Reshaping a minibinder for a MarR-type protein

The starting design is a 91-residue, four-helix minibinder against an HTH marR-type domain-containing protein from Bacillales. All structures and outcomes here are unverified predictions from a structural model, not measurements.

Target: MRRAAASENLNPTEFSILEVLFLNGKQTIHQVGESILVSSGSMTYTIDKLENRGLIYRSACPDDRRAIHLDLTELGKKQMEKIMPKHQALTSYVLGSLKNDEAERLVEMLNRVKNRAEN

Starting design: MSALLKVVEALKELGVELIKKVAESADDPEKEKRYEKLFELAASLFFLLGGEAIRQGERREAKELYRRLRREVEKYPDNPVIRRLMERFFQ

Backbone model:
Amino acid sequence: MRRAAASENLNPTEFSILEVLFLNGKQTIHQVGESILVSSGSMTYTIDKLENRGLIYRSACPDDRRAIHLDLTELGKKQMEKIMPKHQALTSYVLGSLKNDEAERLVEMLNRVKNRAEN
Amino acid sequence: MSALLKVVEALKELGVELIKKVAESADDPEKEKRYEKLFELAASLFFLLGGEAIRQGERREAKELYRRLRREVEKYPDNPVIRRLMERFFQ
Repeated sequence: MRRAAASENLNPTEFSILEVLFLNGKQTIHQVGESILVSSGSMTYTIDKLENRGLIYRSACPDDRRAIHLDLTELGKKQMEKIMPKHQALTSYVLGSLKNDEAERLVEMLNRVKNRAEN
Repeated sequence: MSALLKVVEALKELGVELIKKVAESADDPEKEKRYEKLFELAASLFFLLGGEAIRQGERREAKELYRRLRREVEKYPDNPVIRRLMERFFQ
């Protein structure tokens, strides 16, 4: 989420990569790409940024030298331990009880905001 | 379509319109900034709820909505405000 990501200087794609690794452990780049909104083909820039910040690292798969694993560093784990409770609380609040009628009301409100912006 | 995905789609449609308004407001810094802030809010919710839609099994649909929003932002490479939004949310 933007507020949680902003407190750790993470954009949404950066956060999503870290979240997948935090929740699921070591994953290939392809596996991470399947689990987030961004395509795996466009992740290299973001992965490089996270690695340069010391939050993730690449490693070769022992059984498949063409596969590249991503995993959190100790610093990345510690940062996600701070972020995740706040993120999970917000996600549970926003998503945990969204019923069909509530979703329709939210869509109506978003459309009203959009219509006012169109003026 | 699930309730969650309907909301994600509405956020995409709002984001598309807000990017157009940022671009149209390049000569009015106060209006441009207001639309930028509205886009930031809509985009933040879009990524939160879109990520959840993927986890709930609507990966193809959520990724398509992401691509459509990104393409609209990409239409304005020369606008410095929109370039910052592109970098912040889509890079």

Binder helix 1 lies along the target's last helix, from N100 to E118. Binder helices 2 and 3 gather around the target loop containing I36, L37 and V38, with helix 2 also reaching target E19 and L95. Binder helix 4 meets target P12. This design is the current lead until a mutant improves on it.

1. R88→K changes a helix 4 residue that grazes target N11 and P12. The predicted effect on binding is neutral, and the current lead stays. K88 sits near the like-charged target R2, but this position is probably too peripheral for that to matter.

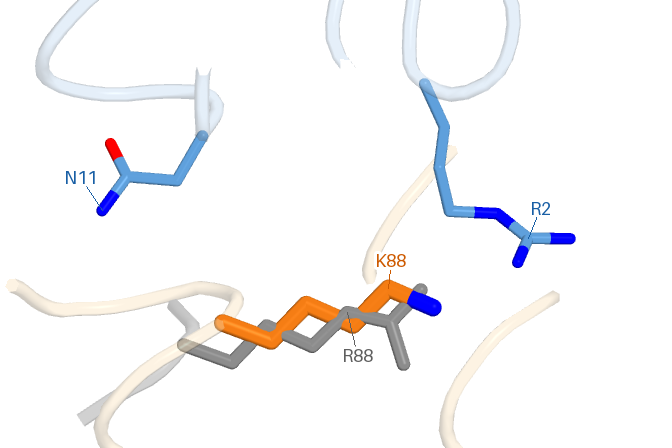
R88→K beside target R2 and N11, with the old side chain gray, the new one orange and target residues blue. In every panel, a dashed line is a polar contact in that particular model; the discussion ignores those that don't recur across predictions.

2. G50→M adds a side chain in helix 2, where glycine only brushes target L37. The computed verdict is a large loss. The model cannot place this mutant reliably, perhaps because methionine fills space that the target loop needs.

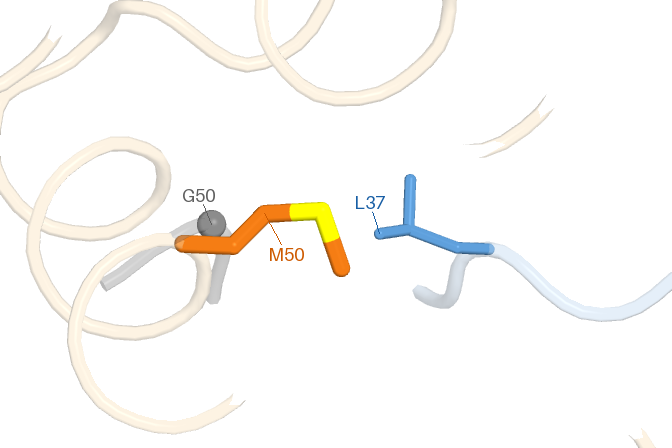
G50→M beside target L37.

3. K63→A shortens a helix 3 lysine that rests on target L37 and hydrogen-bonds to the backbone of target G33, I36 and V38. Predicted binding deteriorates versus the current lead. No dependable arrangement emerges, and alanine is probably too short to hold the loop.

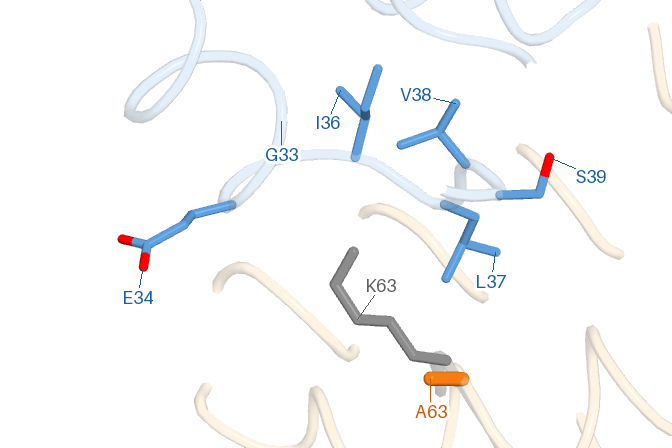
K63→A with target G33, I36, L37 and V38.

4. F47→K replaces a helix 2 ring lying against target P12 and L37. With it in place, the target is predicted to be engaged far worse than by the current lead. The mutant's position is uncertain, but a charged amine is likely a poor partner for these nonpolar residues.

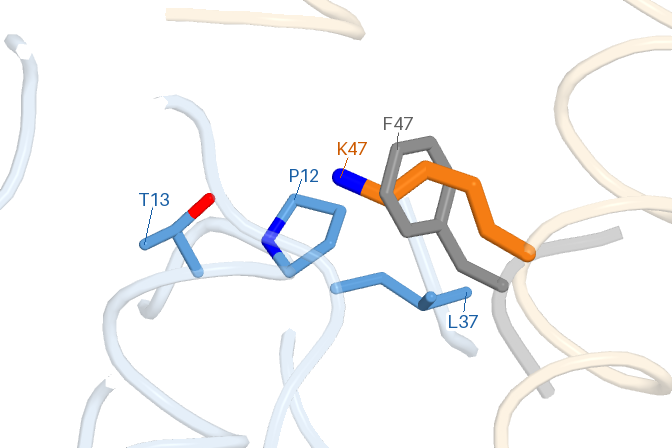
F47→K with target P12, T13 and L37.

5. A3→W and K63→L alter a helix 1 contact with target N100 and the lysine bonded to the target loop. When both enter the current lead, modelled binding holds steady, so neither is kept. W3 reaches target L98, K99 and A103, while L63 retains only the contact with target L37. Binder Q91 gains a backbone hydrogen bond to target N11. Nonpolar packing may suffice at position 63, or the added contacts may offset a loss there.

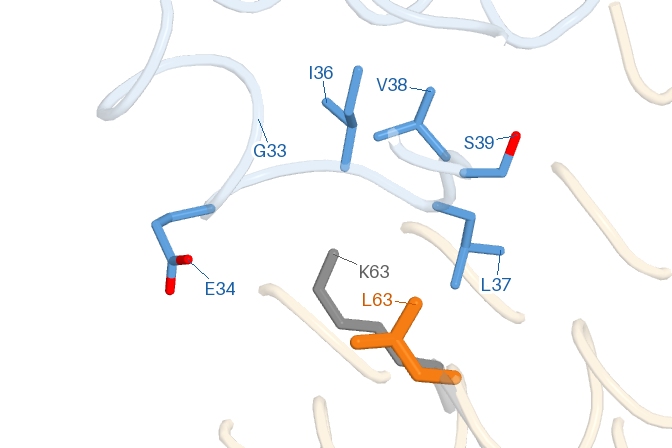
K63→L with target G33, I36, L37 and V38.

6. E13→D shortens a helix 1 residue touching target K114, and L49→P replaces a helix 2 leucine touching target L95. The model estimates that the pair greatly diminishes binding, and it finds no reliable fit. Proline, which lacks the amide hydrogen that a helix needs, is the likelier cause, although neither substitution is tested alone.

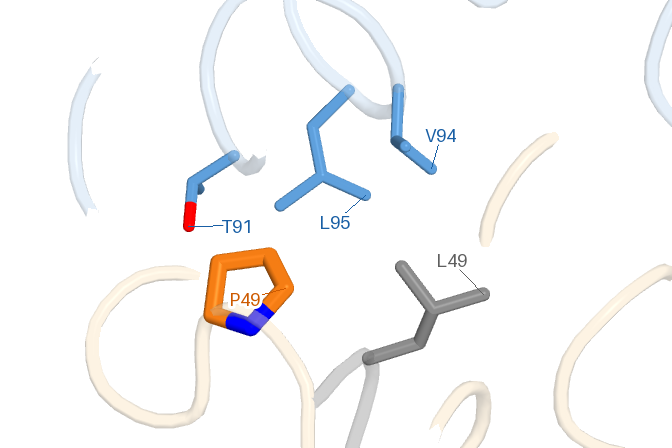
L49→P, overlaid on the earlier design's pose, with target T91, V94 and L95.

7. A62→I enlarges a helix 3 residue that skims target L37, while K63→L again removes the amine bonded to the target loop. The predicted effect on binding is negative, and the placement is unclear. Since L63 is tolerated in mutant 5, isoleucine may crowd the loop, or L63 may need the support of W3.

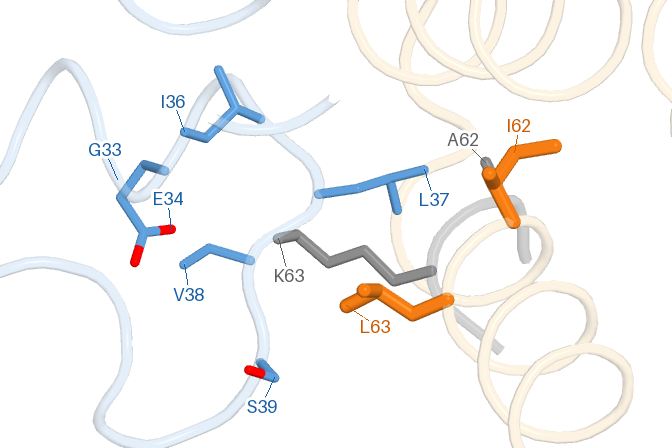
A62→I and K63→L with target G33, I36, L37 and V38.

8. S44→N and L49→K both fall in helix 2, where S44 lightly touches target R2 and L49 leans on target L95. The computed verdict is a loss. N44 finds no lasting partner. K49 still meets target L95 and hydrogen-bonds to the backbone of target G96, but binder E52 leaves target L95, and binder Q91 leaves target Y45 and T46. A charge may sit badly on this nonpolar patch, though N44 could share the blame.

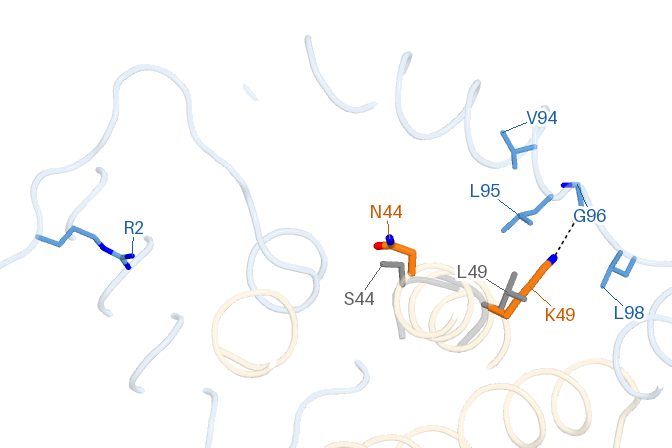
S44→N and L49→K with target R2, V94, L95, G96 and L98.

9. L4→W enlarges a helix 1 residue at the edge of target L95, and K63→M replaces the lysine on the target loop. Predicted binding holds steady versus the current lead, which stays. W4 rests on target L95 and L98, and M63 on target L37. Binder V7 gains contact with target V107, and binder R59 and Y66 hydrogen-bond to the backbone of target G33 and S39, respectively. These additions may make up for the lysine's lost bonds.

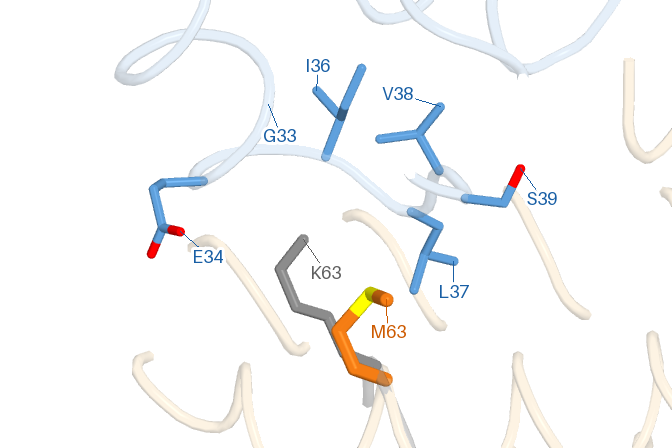
K63→M with target G33, L37, V38 and S39.

10. E87→R reverses a helix 4 charge that scarcely reaches target N11 and Y45. With it in place, the target is expected to be engaged about as well as by the current lead, so it is set aside. R87 only grazes target N11, which also gains a backbone hydrogen bond from binder Q91. Charge seems to matter little at this rim.

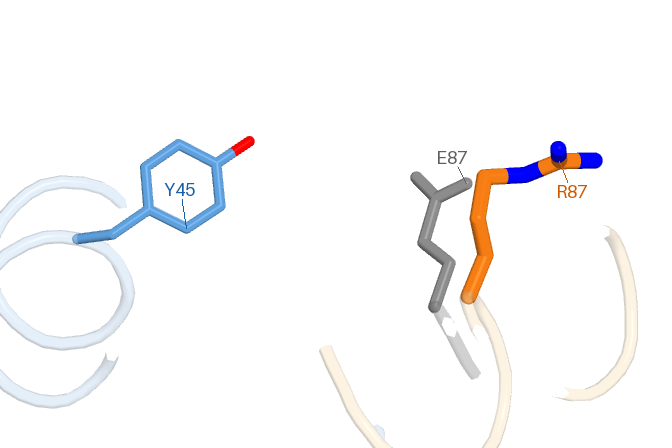
E87→R beside target Y45.

11. R88→M removes the charge on the fringe of target N11 and P12. When it is introduced, modelled binding holds steady, and the current lead is unchanged. M88 brushes target M1, N11 and P12, while binder A3 loses touch with target N100. Arginine, lysine and methionine fare alike here, suggesting that the position contributes little.

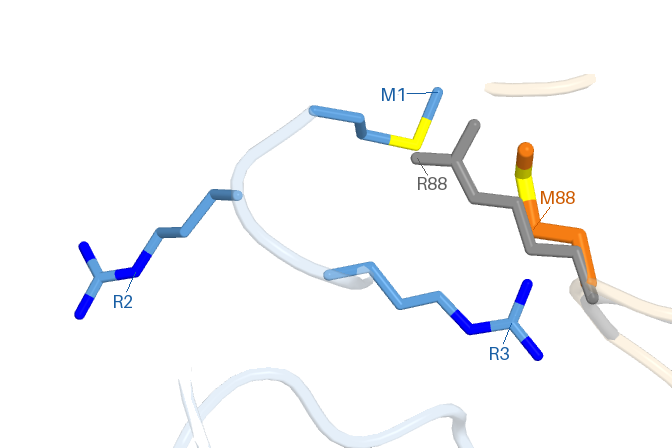
R88→M with target M1, R2 and R3.

12. E52→D shortens a helix 2 contact with target L95, and Y66→D removes a helix 3 ring covering target L37 and V38. The model estimates that the pair sharply diminishes binding, leaving no trustworthy arrangement. Trading an aromatic ring for a small acid beside nonpolar residues is a plausible cause, but D52 may also contribute.

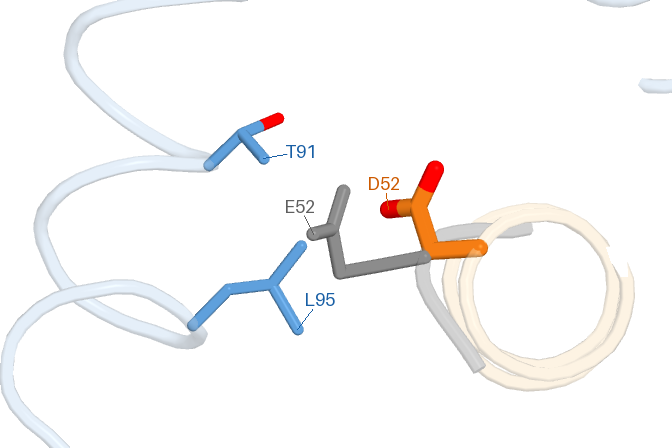
E52→D with target T91 and L95.

13. E17→V replaces a helix 1 glutamate lying against target K114 and the like-charged E118. The predicted effect on binding is positive, and this mutant becomes the current lead. V17 nestles against target K114, A117 and E118. Binder L49 gains contact with target L98, although binder K21 loses its hydrogen bond to the target E118 backbone and binder Q91 leaves target Y45. Valine probably helps by removing repulsion while offering a compact nonpolar surface.

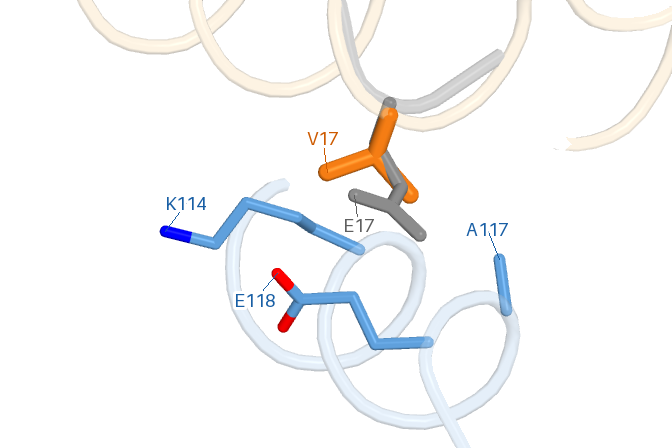
E17→V with target K114, A117 and E118.

14. G50→F and R55→H change the helix 2 glycine near target L37 and the arginine that forms a salt bridge with target E19. The computed verdict is a large loss, with no convincing placement. As in mutant 2, bulk at position 50 may obstruct the loop, and mostly uncharged histidine would probably weaken the bridge too.

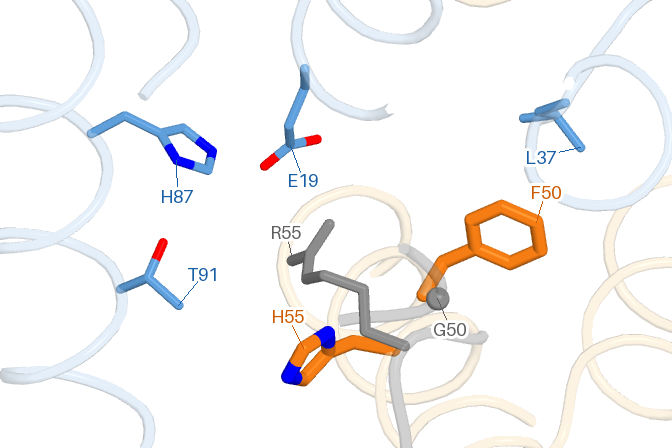
G50→F and R55→H with target E19, L37, H87 and T91.

15. A3→P alters the start of helix 1, next to target N100. Predicted binding holds steady versus the current lead, so alanine stays. P3 keeps the same contact. Proline is likely tolerated because the first turn of a helix does not need its missing amide hydrogen.

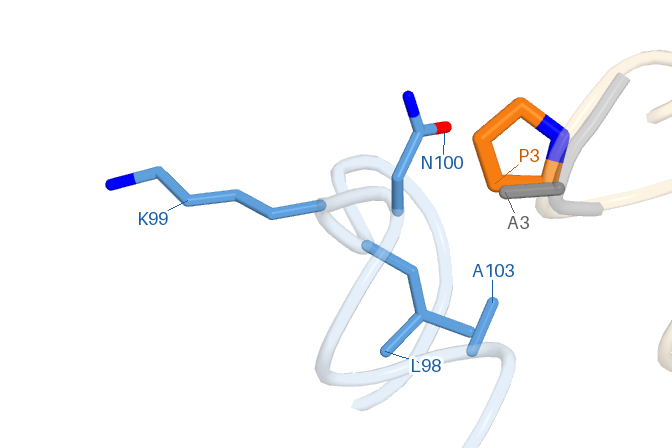
A3→P with target L98, K99, N100 and A103.

16. R55→K changes the salt-bridge partner of target E19, and R70→H replaces a helix 3 arginine hydrogen-bonded to target S42. With both in place, the target is predicted to be engaged better than by the current lead, and both are carried forward with V17. K55 preserves the bridge, while H70 has no persistent target contact. These contacts do not explain the gain, and neither substitution can be credited alone.

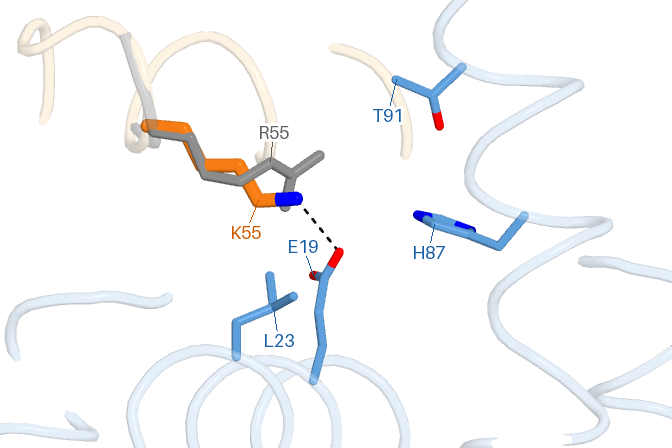
R55→K with target E19, L23, H87 and T91.

17. K55→F removes the charge paired with target E19, and Y66→V shrinks the side chain spanning target L37 and V38. When both enter the current lead, modelled binding declines steeply, and they are dropped. F55 has no stable partner, and V66 reaches only target L37. Binder L49, E52 and K63 also lose contact with target L98, T91 and L37, respectively. The broken bridge, the reduced cover on the loop, or both may loosen the wider interface.

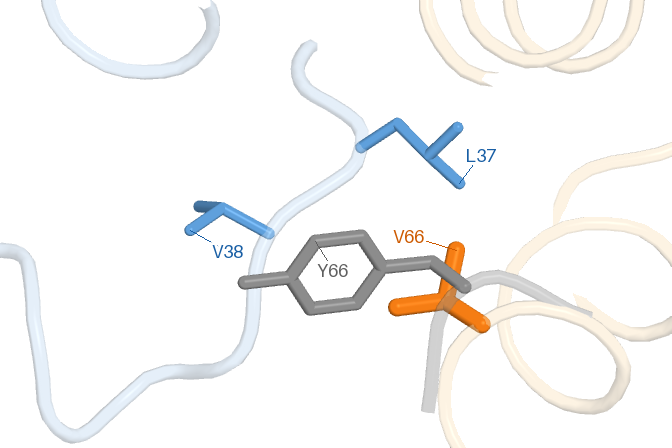
Y66→V with target L37 and V38.

The best design overall is mutant 16, carrying E17→V, R55→K and R70→H. Its interface is modelled with confidence, and it is predicted to bind far better than the starting design.

Final design: MSALLKVVEALKELGVVLIKKVAESADDPEKEKRYEKLFELAASLFFLLGGEAIKQGERREAKELYRRLHREVEKYPDNPVIRRLMERFFQ

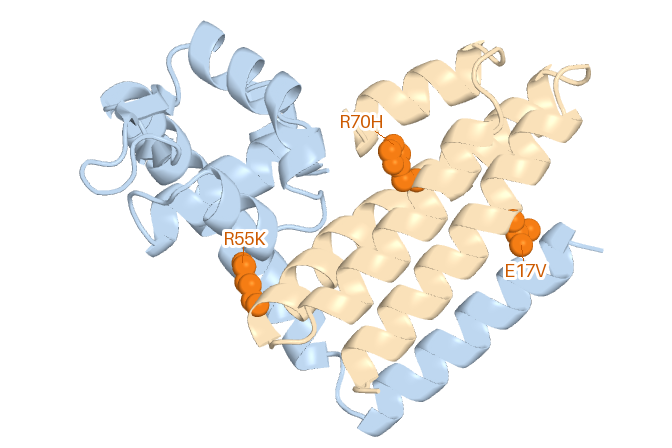
The final complex, with the target pale blue, the binder pale orange and side chains that differ from the start as orange spheres.

The predictions favor a binder that closely surrounds target L37. That means a large nonpolar side chain such as F47 and room left by G50, with I54 alongside, though it is never varied. Binder position 63 appears to need length: lysine serves, as do leucine and methionine in mutants that also carry a helix 1 tryptophan. The ring of Y66, nonpolar L49 near target V94 and L98, and a positive residue at 55 facing target E19 also look worth keeping, although that evidence comes from paired substitutions, as does the advantage of K55 with H70.

Along the target's last helix, the modelled interface rests on binder V7, A10, L11 and L14, and valine is favored over glutamate at 17, opposite target E118. Binder positions 3, 87 and 88 tolerate the changes tried. The predictions argue against bulk at 50, lysine at 47 and alanine at 63 and, less directly, against proline or lysine at 49, small residues at 66 and loss of the charge at 55.